Target, a bacterial DUF309 domain-containing protein: MRLLLVNEKENISRLFHAGLGHYHSKNFFDAHEVWEELWSEYYLADRKFIQGLIQLSVSFVHLENGNVKGAKSLLKKCREKFESFSGIQRGINMKVLLESIEQVHTAYEAEDFPNDFDWDLVPVLE

Starting design, a 65-residue minibinder: MATNEERLAKIARRRRRQLEIYKARGDLSPPVKERLLEEFVDVAADPYDLGEPAREVIEDVIAAY

Predicted complex (target, then binder):
Amino acid sequence: MRLLLVNEKENISRLFHAGLGHYHSKNFFDAHEVWEELWSEYYLADRKFIQGLIQLSVSFVHLENGNVKGAKSLLKKCREKFESFSGIQRGINMKVLLESIEQVHTAYEAEDFPNDFDWDLVPVLE
Amino acid sequence: MATNEERLAKIARRRRRQLEIYKARGDLSPPVKERLLEEFVDVAADPYDLGEPAREVIEDVIAAY
């Protein structure tokens, strides 16, 4: 029982950090795939937070694919999930994350969007 | 490149596995199933924008439990 829980914690950490690696490399499709696996395969107390990360990643996948409506919808959904959290979640500063998401939202609502979207607005997860 | 049928099958497999995990913990009451439906549909907004077909698959999977 305890050995299974230790292996479970190691697997959760591995999948979470693999997703961060993909995300920071702007491989948003791969980030969403790994975090979906994490969310699906484990019983997580913070499953809403992982859902938020998935949705944030998929917002950028939609943007890359020219799906402006999907990009906007997923950004709104992930913001709603992250608003349930404060302080540091899995090493990520939630205040900084929400501020970064607000900047993305403002860019998503600009008159020239999606033209010349500044990919440096992608929130840093730290 | 996976087909939409293959993508929907993957969603179904993942949601069944998740439901089995909840069932094994004794945490699959009707209110929990209703919440999981909302969560599963919410996350089903995948990069392929499968929409209604993904929702239908998720509803069918939950109905079996």

The site was mostly helical. It offered an acidic stretch (Glu33, Glu36, Glu41), aromatic side chains (Phe29, His32, Trp39, Tyr43) and basic ones (Arg47, Lys77, Lys81). The starting binder laid its first helix along the acidic stretch and its second against Trp39, with the following loop reaching Phe29. All complexes here were modelled, and every binding outcome is a prediction drawn from them, not a measurement.

## Step 1: positions 21, 25 and 43

If tested, a binder with valine in place of Ile21, lysine in place of Arg25 and glutamine in place of Val43 would be expected to come out far ahead of the starting design. In helix 1, Val21 added the target's Tyr42 to its contacts with Glu41 and Tyr43, while Lys25 stayed against Tyr43. In helix 2, Gln43 still touched the target's Trp39 and Ile54 and now hydrogen-bonded to Glu36. All three mutations were carried forward, their separate contributions unresolved.

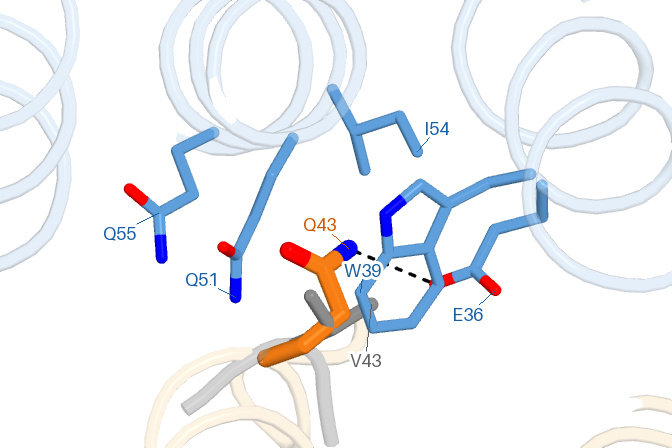
Glutamine (orange) in place of Val43 (gray), with target residues (blue) including Glu36, Trp39 and Ile54. Throughout, dashed lines are the polar contacts of just the one model drawn; a bond that most other predictions lack is treated as absent in the text.

## Step 2: position 47

With lysine in place of Pro47, affinity was estimated to be far lower than that of the running best. The loop proline had nestled against the target's Phe29, His32 and Val61. Lysine paired with Glu36 instead, and the binder's Arg15 lost its own salt bridge there. A flexible, charged chain seemed a poor substitute for a compact ring on this largely nonpolar patch.

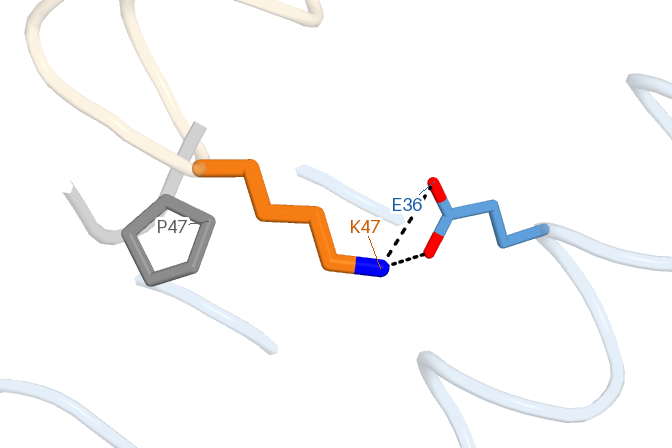
Lysine in place of Pro47 near target Glu36, with the old binder laid onto the new pose.

## Step 3: position 21

For the binder with isoleucine in place of Val21, modelled association was disfavored relative to the running best. Restoring the original residue kept contact with the target's Glu41 and Tyr43 but lost Tyr42, suggesting that the smaller valine fitted this loop more closely.

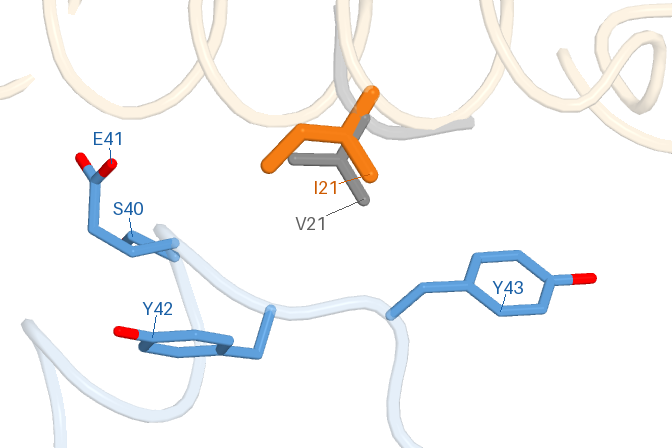
Isoleucine in place of Val21, beside target Glu41, Tyr42 and Tyr43.

## Step 4: positions 15, 45 and 48

Introducing lysine in place of Arg15, glutamine in place of Ala45 and leucine in place of Tyr48 was predicted to make binding much weaker. Lys15 kept the salt bridge to the target's Glu36 but no longer lay against Trp39. Gln45 only grazed Lys77, where alanine had touched Leu74, and Leu48 lost Phe29. Any of these lost packing contacts could have mattered.

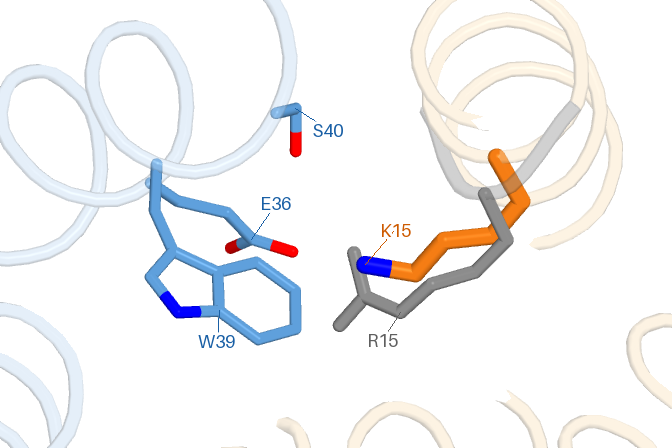
Lysine in place of Arg15, with target Glu36, Trp39 and Ser40.

## Step 5: positions 25 and 35

For glutamate in place of Lys25 and isoleucine in place of Arg35, the predicted outcome was a large loss of affinity. Glu25 still rested on the target's Tyr43, and Ile35 removed a positive charge from beside the target's Arg47 without making a lasting contact. These contacts did not explain the loss.

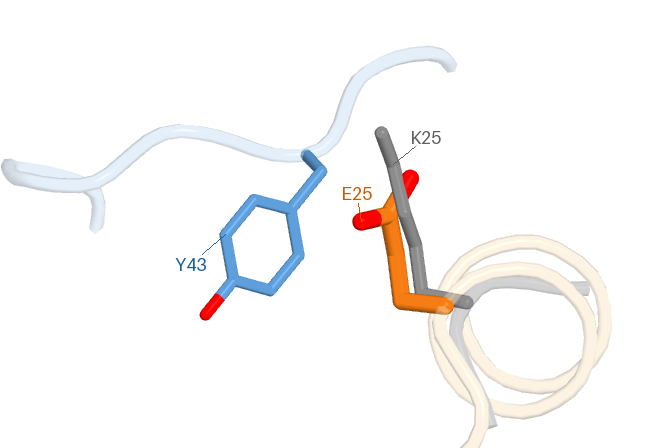
Glutamate in place of Lys25, next to target Tyr43.

## Step 6: position 14

If tested, lysine in place of Arg14 would be expected to fall far behind the running best. This helix 1 arginine had held the target's Glu33 by both side chain and backbone while lying against Glu36 and Ser40. Lysine managed only a salt bridge to Glu36. The charge was unchanged, so arginine's reach and broad hydrogen-bonding head were probably what counted.

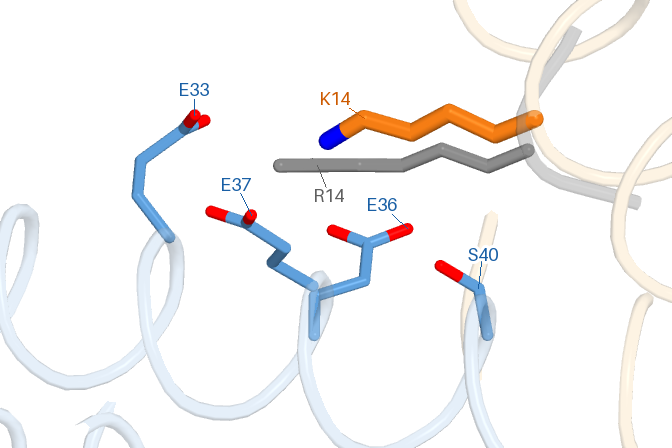
Lysine in place of Arg14, with target Glu33, Glu36 and Ser40.

## Step 7: position 43

The variant with leucine in place of Gln43 had a lower estimated affinity than the running best. Leucine touched the target's Trp39, Gln51 and Ile54 but could not hydrogen-bond to Glu36. This partly polar spot appeared to prefer a side chain able to do both jobs.

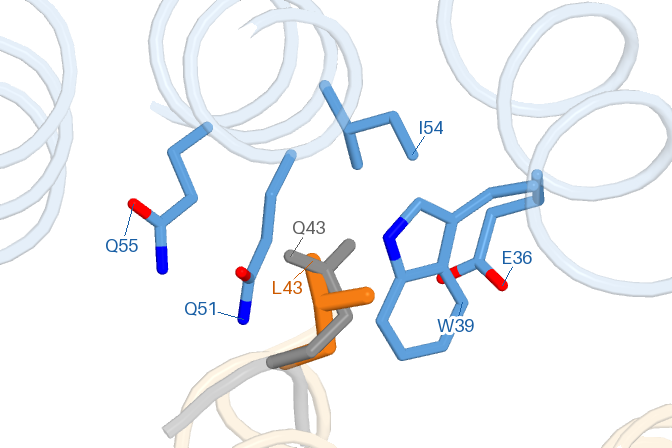
Leucine in place of Gln43, among target Glu36, Trp39, Gln51 and Ile54.

## Step 8: positions 25 and 47

With methionine in place of Lys25 and isoleucine in place of Pro47, computed association was less favorable than for the running best. Met25 stayed on the target's Tyr43. Ile47 kept Phe29 and His32 and exchanged Val61 for Val58, but the binder's neighboring Tyr48 slipped off Phe29. Proline may have helped shape the loop, although the methionine could also have been responsible.

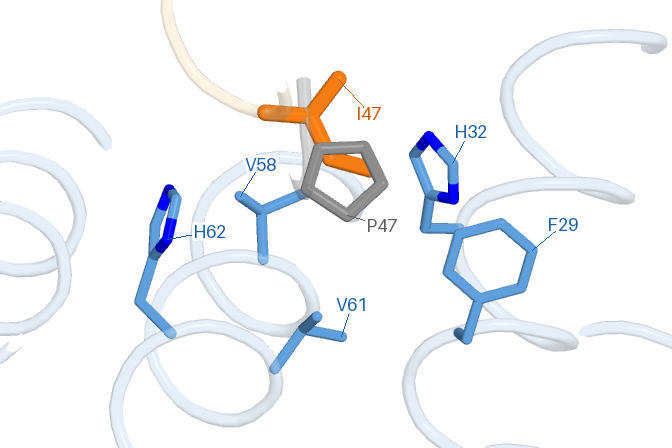
Isoleucine in place of Pro47, with target Phe29, His32, Val58 and Val61.

## Step 9: position 22

Putting aspartate in place of Tyr22 was predicted to weaken binding greatly. The helix 1 tyrosine had leaned on the target's Tyr43 and Arg47 and hydrogen-bonded to the latter. The variant could not be placed reliably, so its contacts were unknown. Aspartate's charge might suit Arg47, but it presumably could not replace the ring's reach and surface.

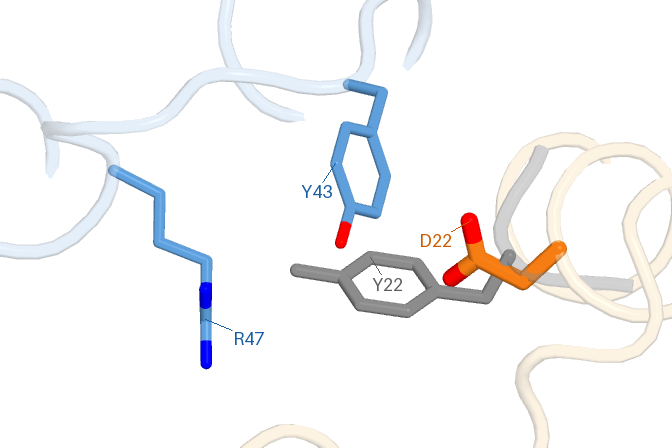
Aspartate in place of Tyr22 near target Tyr43 and Arg47, with the variant laid onto the earlier design's pose.

## Step 10: position 59

Arginine in place of Glu59 gave a predicted gain of affinity and joined the running best. Neither residue made a lasting target contact from this helix 3 position, so the interface offered no explanation. A longer-range charge effect or a change within the binder was possible.

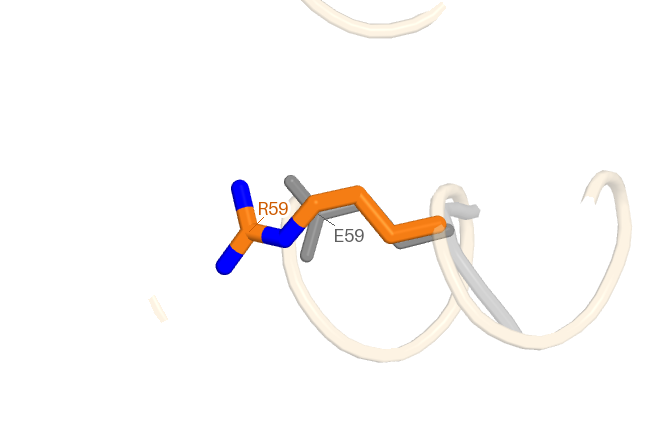
Arginine in place of Glu59, with no target residue close enough to be drawn.

## Step 11: positions 22, 42 and 47

If tested, valine in place of Tyr22, lysine in place of Asp42 and aspartate in place of Pro47 would together be expected to trail the running best by far. Val22 kept the target's Tyr43 but lost Arg47. Asp42 had formed salt bridges with the target's Lys77 and Lys81, whereas Lys42 set like charge beside Lys77. Asp47 left the Phe29 patch and, despite new hydrogen bonds, sat near acidic Glu36. Repulsion and lost packing probably both contributed.

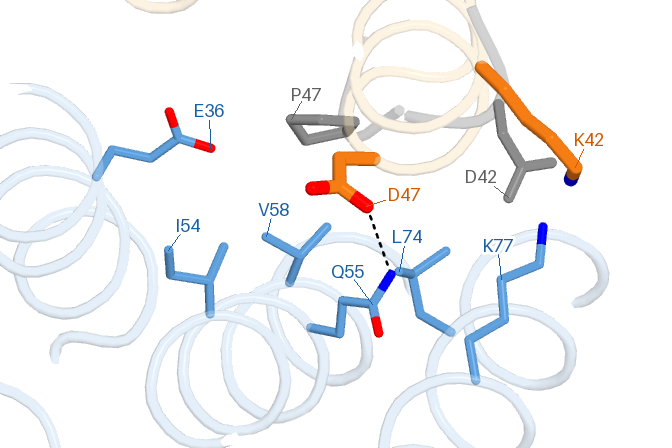
Aspartate in place of Pro47 and lysine in place of Asp42, with target Glu36, Gln55 and Lys77 and the old binder laid onto the new pose.

## Step 12: position 48

Affinity with arginine in place of Tyr48 was estimated to be below that of the running best. The tyrosine had rested on the target's Phe29, while arginine found no stable partner, and the binder's Asp46 and Asp49 lost hydrogen bonds to His62 and Asn67. The ring apparently helped seat the loop.

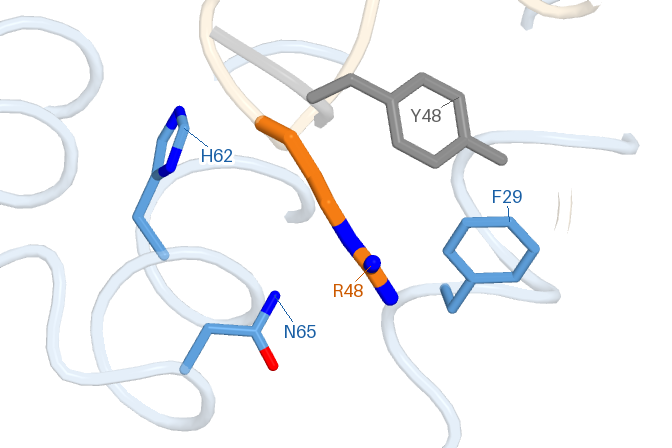
Arginine in place of Tyr48, with target Phe29, His62 and Asn65.

## Step 13: positions 14 and 36

For the binder with isoleucine in place of Arg14 and glutamine in place of Leu36, modelled association was strongly disfavored. Ile14 gave up the salt bridge to the target's Glu33 and only brushed Ser40, and the binder's Lys10 and Arg15 lost their salt bridges too. Gln36 made fuller contact with the target's Arg47. Given step 6, losing Arg14 was the likelier cause.

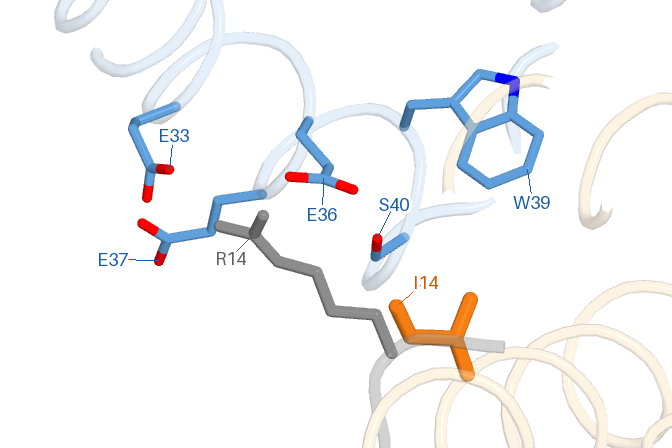
Isoleucine in place of Arg14, with target Glu33, Glu36 and Ser40.

## Step 14: positions 15, 25 and 49

Combining alanine in place of Arg15, glutamate in place of Lys25 and glutamate in place of Asp49 was expected to make binding far weaker. Ala15 reached neither Glu36 nor Trp39 of the target, and Glu25 left Tyr43 to pair with the target's Arg2. In the loop, Glu49 kept the hydrogen bond to Asn67 and added contact with His62. The helix 1 losses looked more important, though no mutation was isolated.

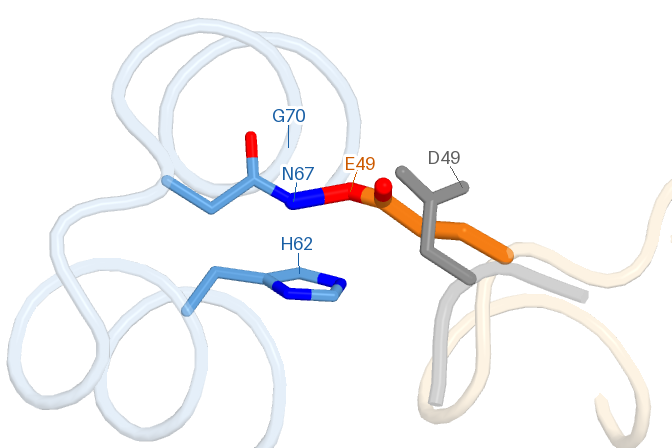
Glutamate in place of Asp49, with target His62, Asn67 and Gly70.

## Step 15: positions 39, 47 and 48

For lysine in place of Glu39, valine in place of Pro47 and isoleucine in place of Tyr48, the prediction was a large drop in affinity. No trustworthy binding arrangement emerged. The mutations reversed a helix 2 charge that had paired with the target's Arg47 and removed both rings from Phe29, and either change could have unsettled the complex.

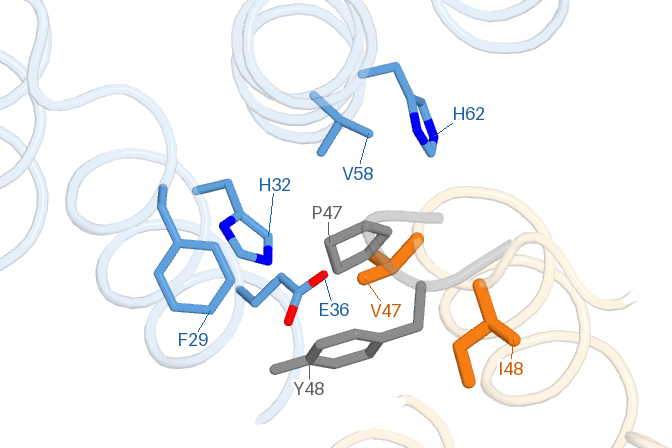
Valine in place of Pro47 and isoleucine in place of Tyr48, with target Phe29, His32 and Val58.

## Step 16: positions 44 and 48

If tested, phenylalanine in place of both Ala44 and Tyr48 would be expected to come out ahead of the running best. Phe48 stayed on the target's Phe29, and Phe44 lightly touched Leu74, where alanine had made no lasting contact. Nearby, the binder's Gln43 gained hydrogen bonds to Gln55 and Lys81 and Ala45 met Val58, while Asp42 lost its salt bridge to Lys77. The benefit may have come from this resettling. Both mutations were kept, and neither could be credited alone.

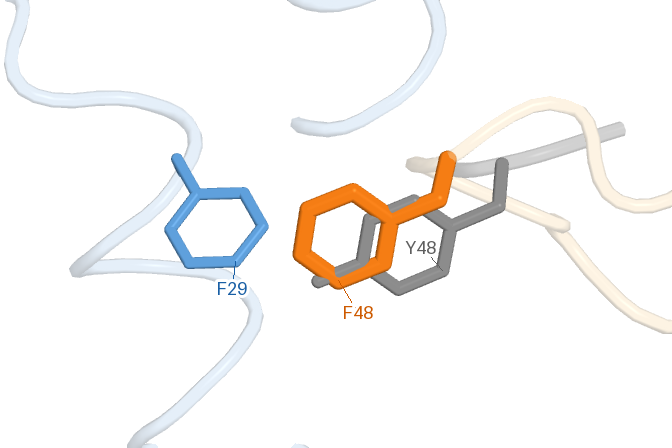
Phenylalanine in place of Tyr48, beside target Phe29.

## Step 17: position 15

The variant with aspartate in place of Arg15 had a far lower estimated affinity than the running best. Arginine had paired with the target's Glu36 and lain against Trp39, and the short, acidic replacement did neither. All three substitutes tried here lost Trp39, suggesting that the position needed arginine's shape as well as its charge.

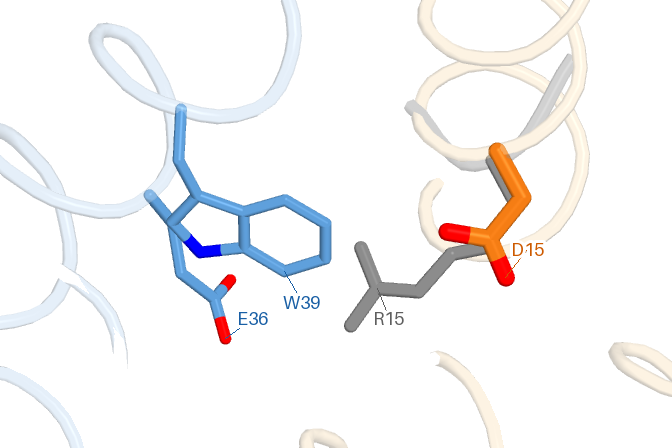
Aspartate in place of Arg15, with target Glu36 and Trp39.

## What the target wants

The best design came from step 16 and carried Val21, Lys25, Gln43, Phe44, Phe48 and Arg59. It had a confidently modelled interface and was predicted to bind far better than the start.

Final design: MATNEERLAKIARRRRRQLEVYKAKGDLSPPVKERLLEEFVDQFADPFDLGEPAREVIRDVIAAY

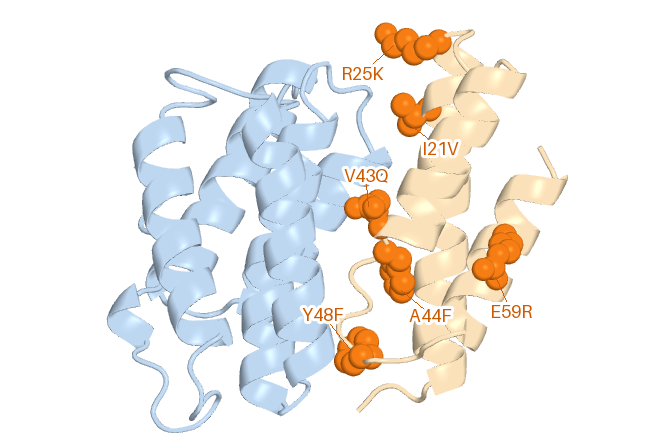
The final complex, target pale blue and binder pale orange, with side chains that differ from the start as orange spheres.

In helix 1, the predictions favored arginine at binder positions 14 and 15 against the target's Glu33, Glu36 and Trp39, a small valine at 21 against Tyr42 and Tyr43, and tyrosine at 22 spanning Tyr43 and Arg47. In helix 2, they preferred glutamine to leucine at 43. In the loop, they favored proline at 47 and an aromatic ring at 48, both on the target's Phe29. Arg59 was favored without an evident contact, while Lys25 and Phe44 were supported only in combination.

The predictions argued against replacing either arginine, even with lysine, shrinking Tyr22, or putting charge at 47 or 48. Less certainly, since these came only alongside other mutations, they disfavored glutamate at 25 and lysine at 39 or 42, the last two positions facing the target's own basic residues.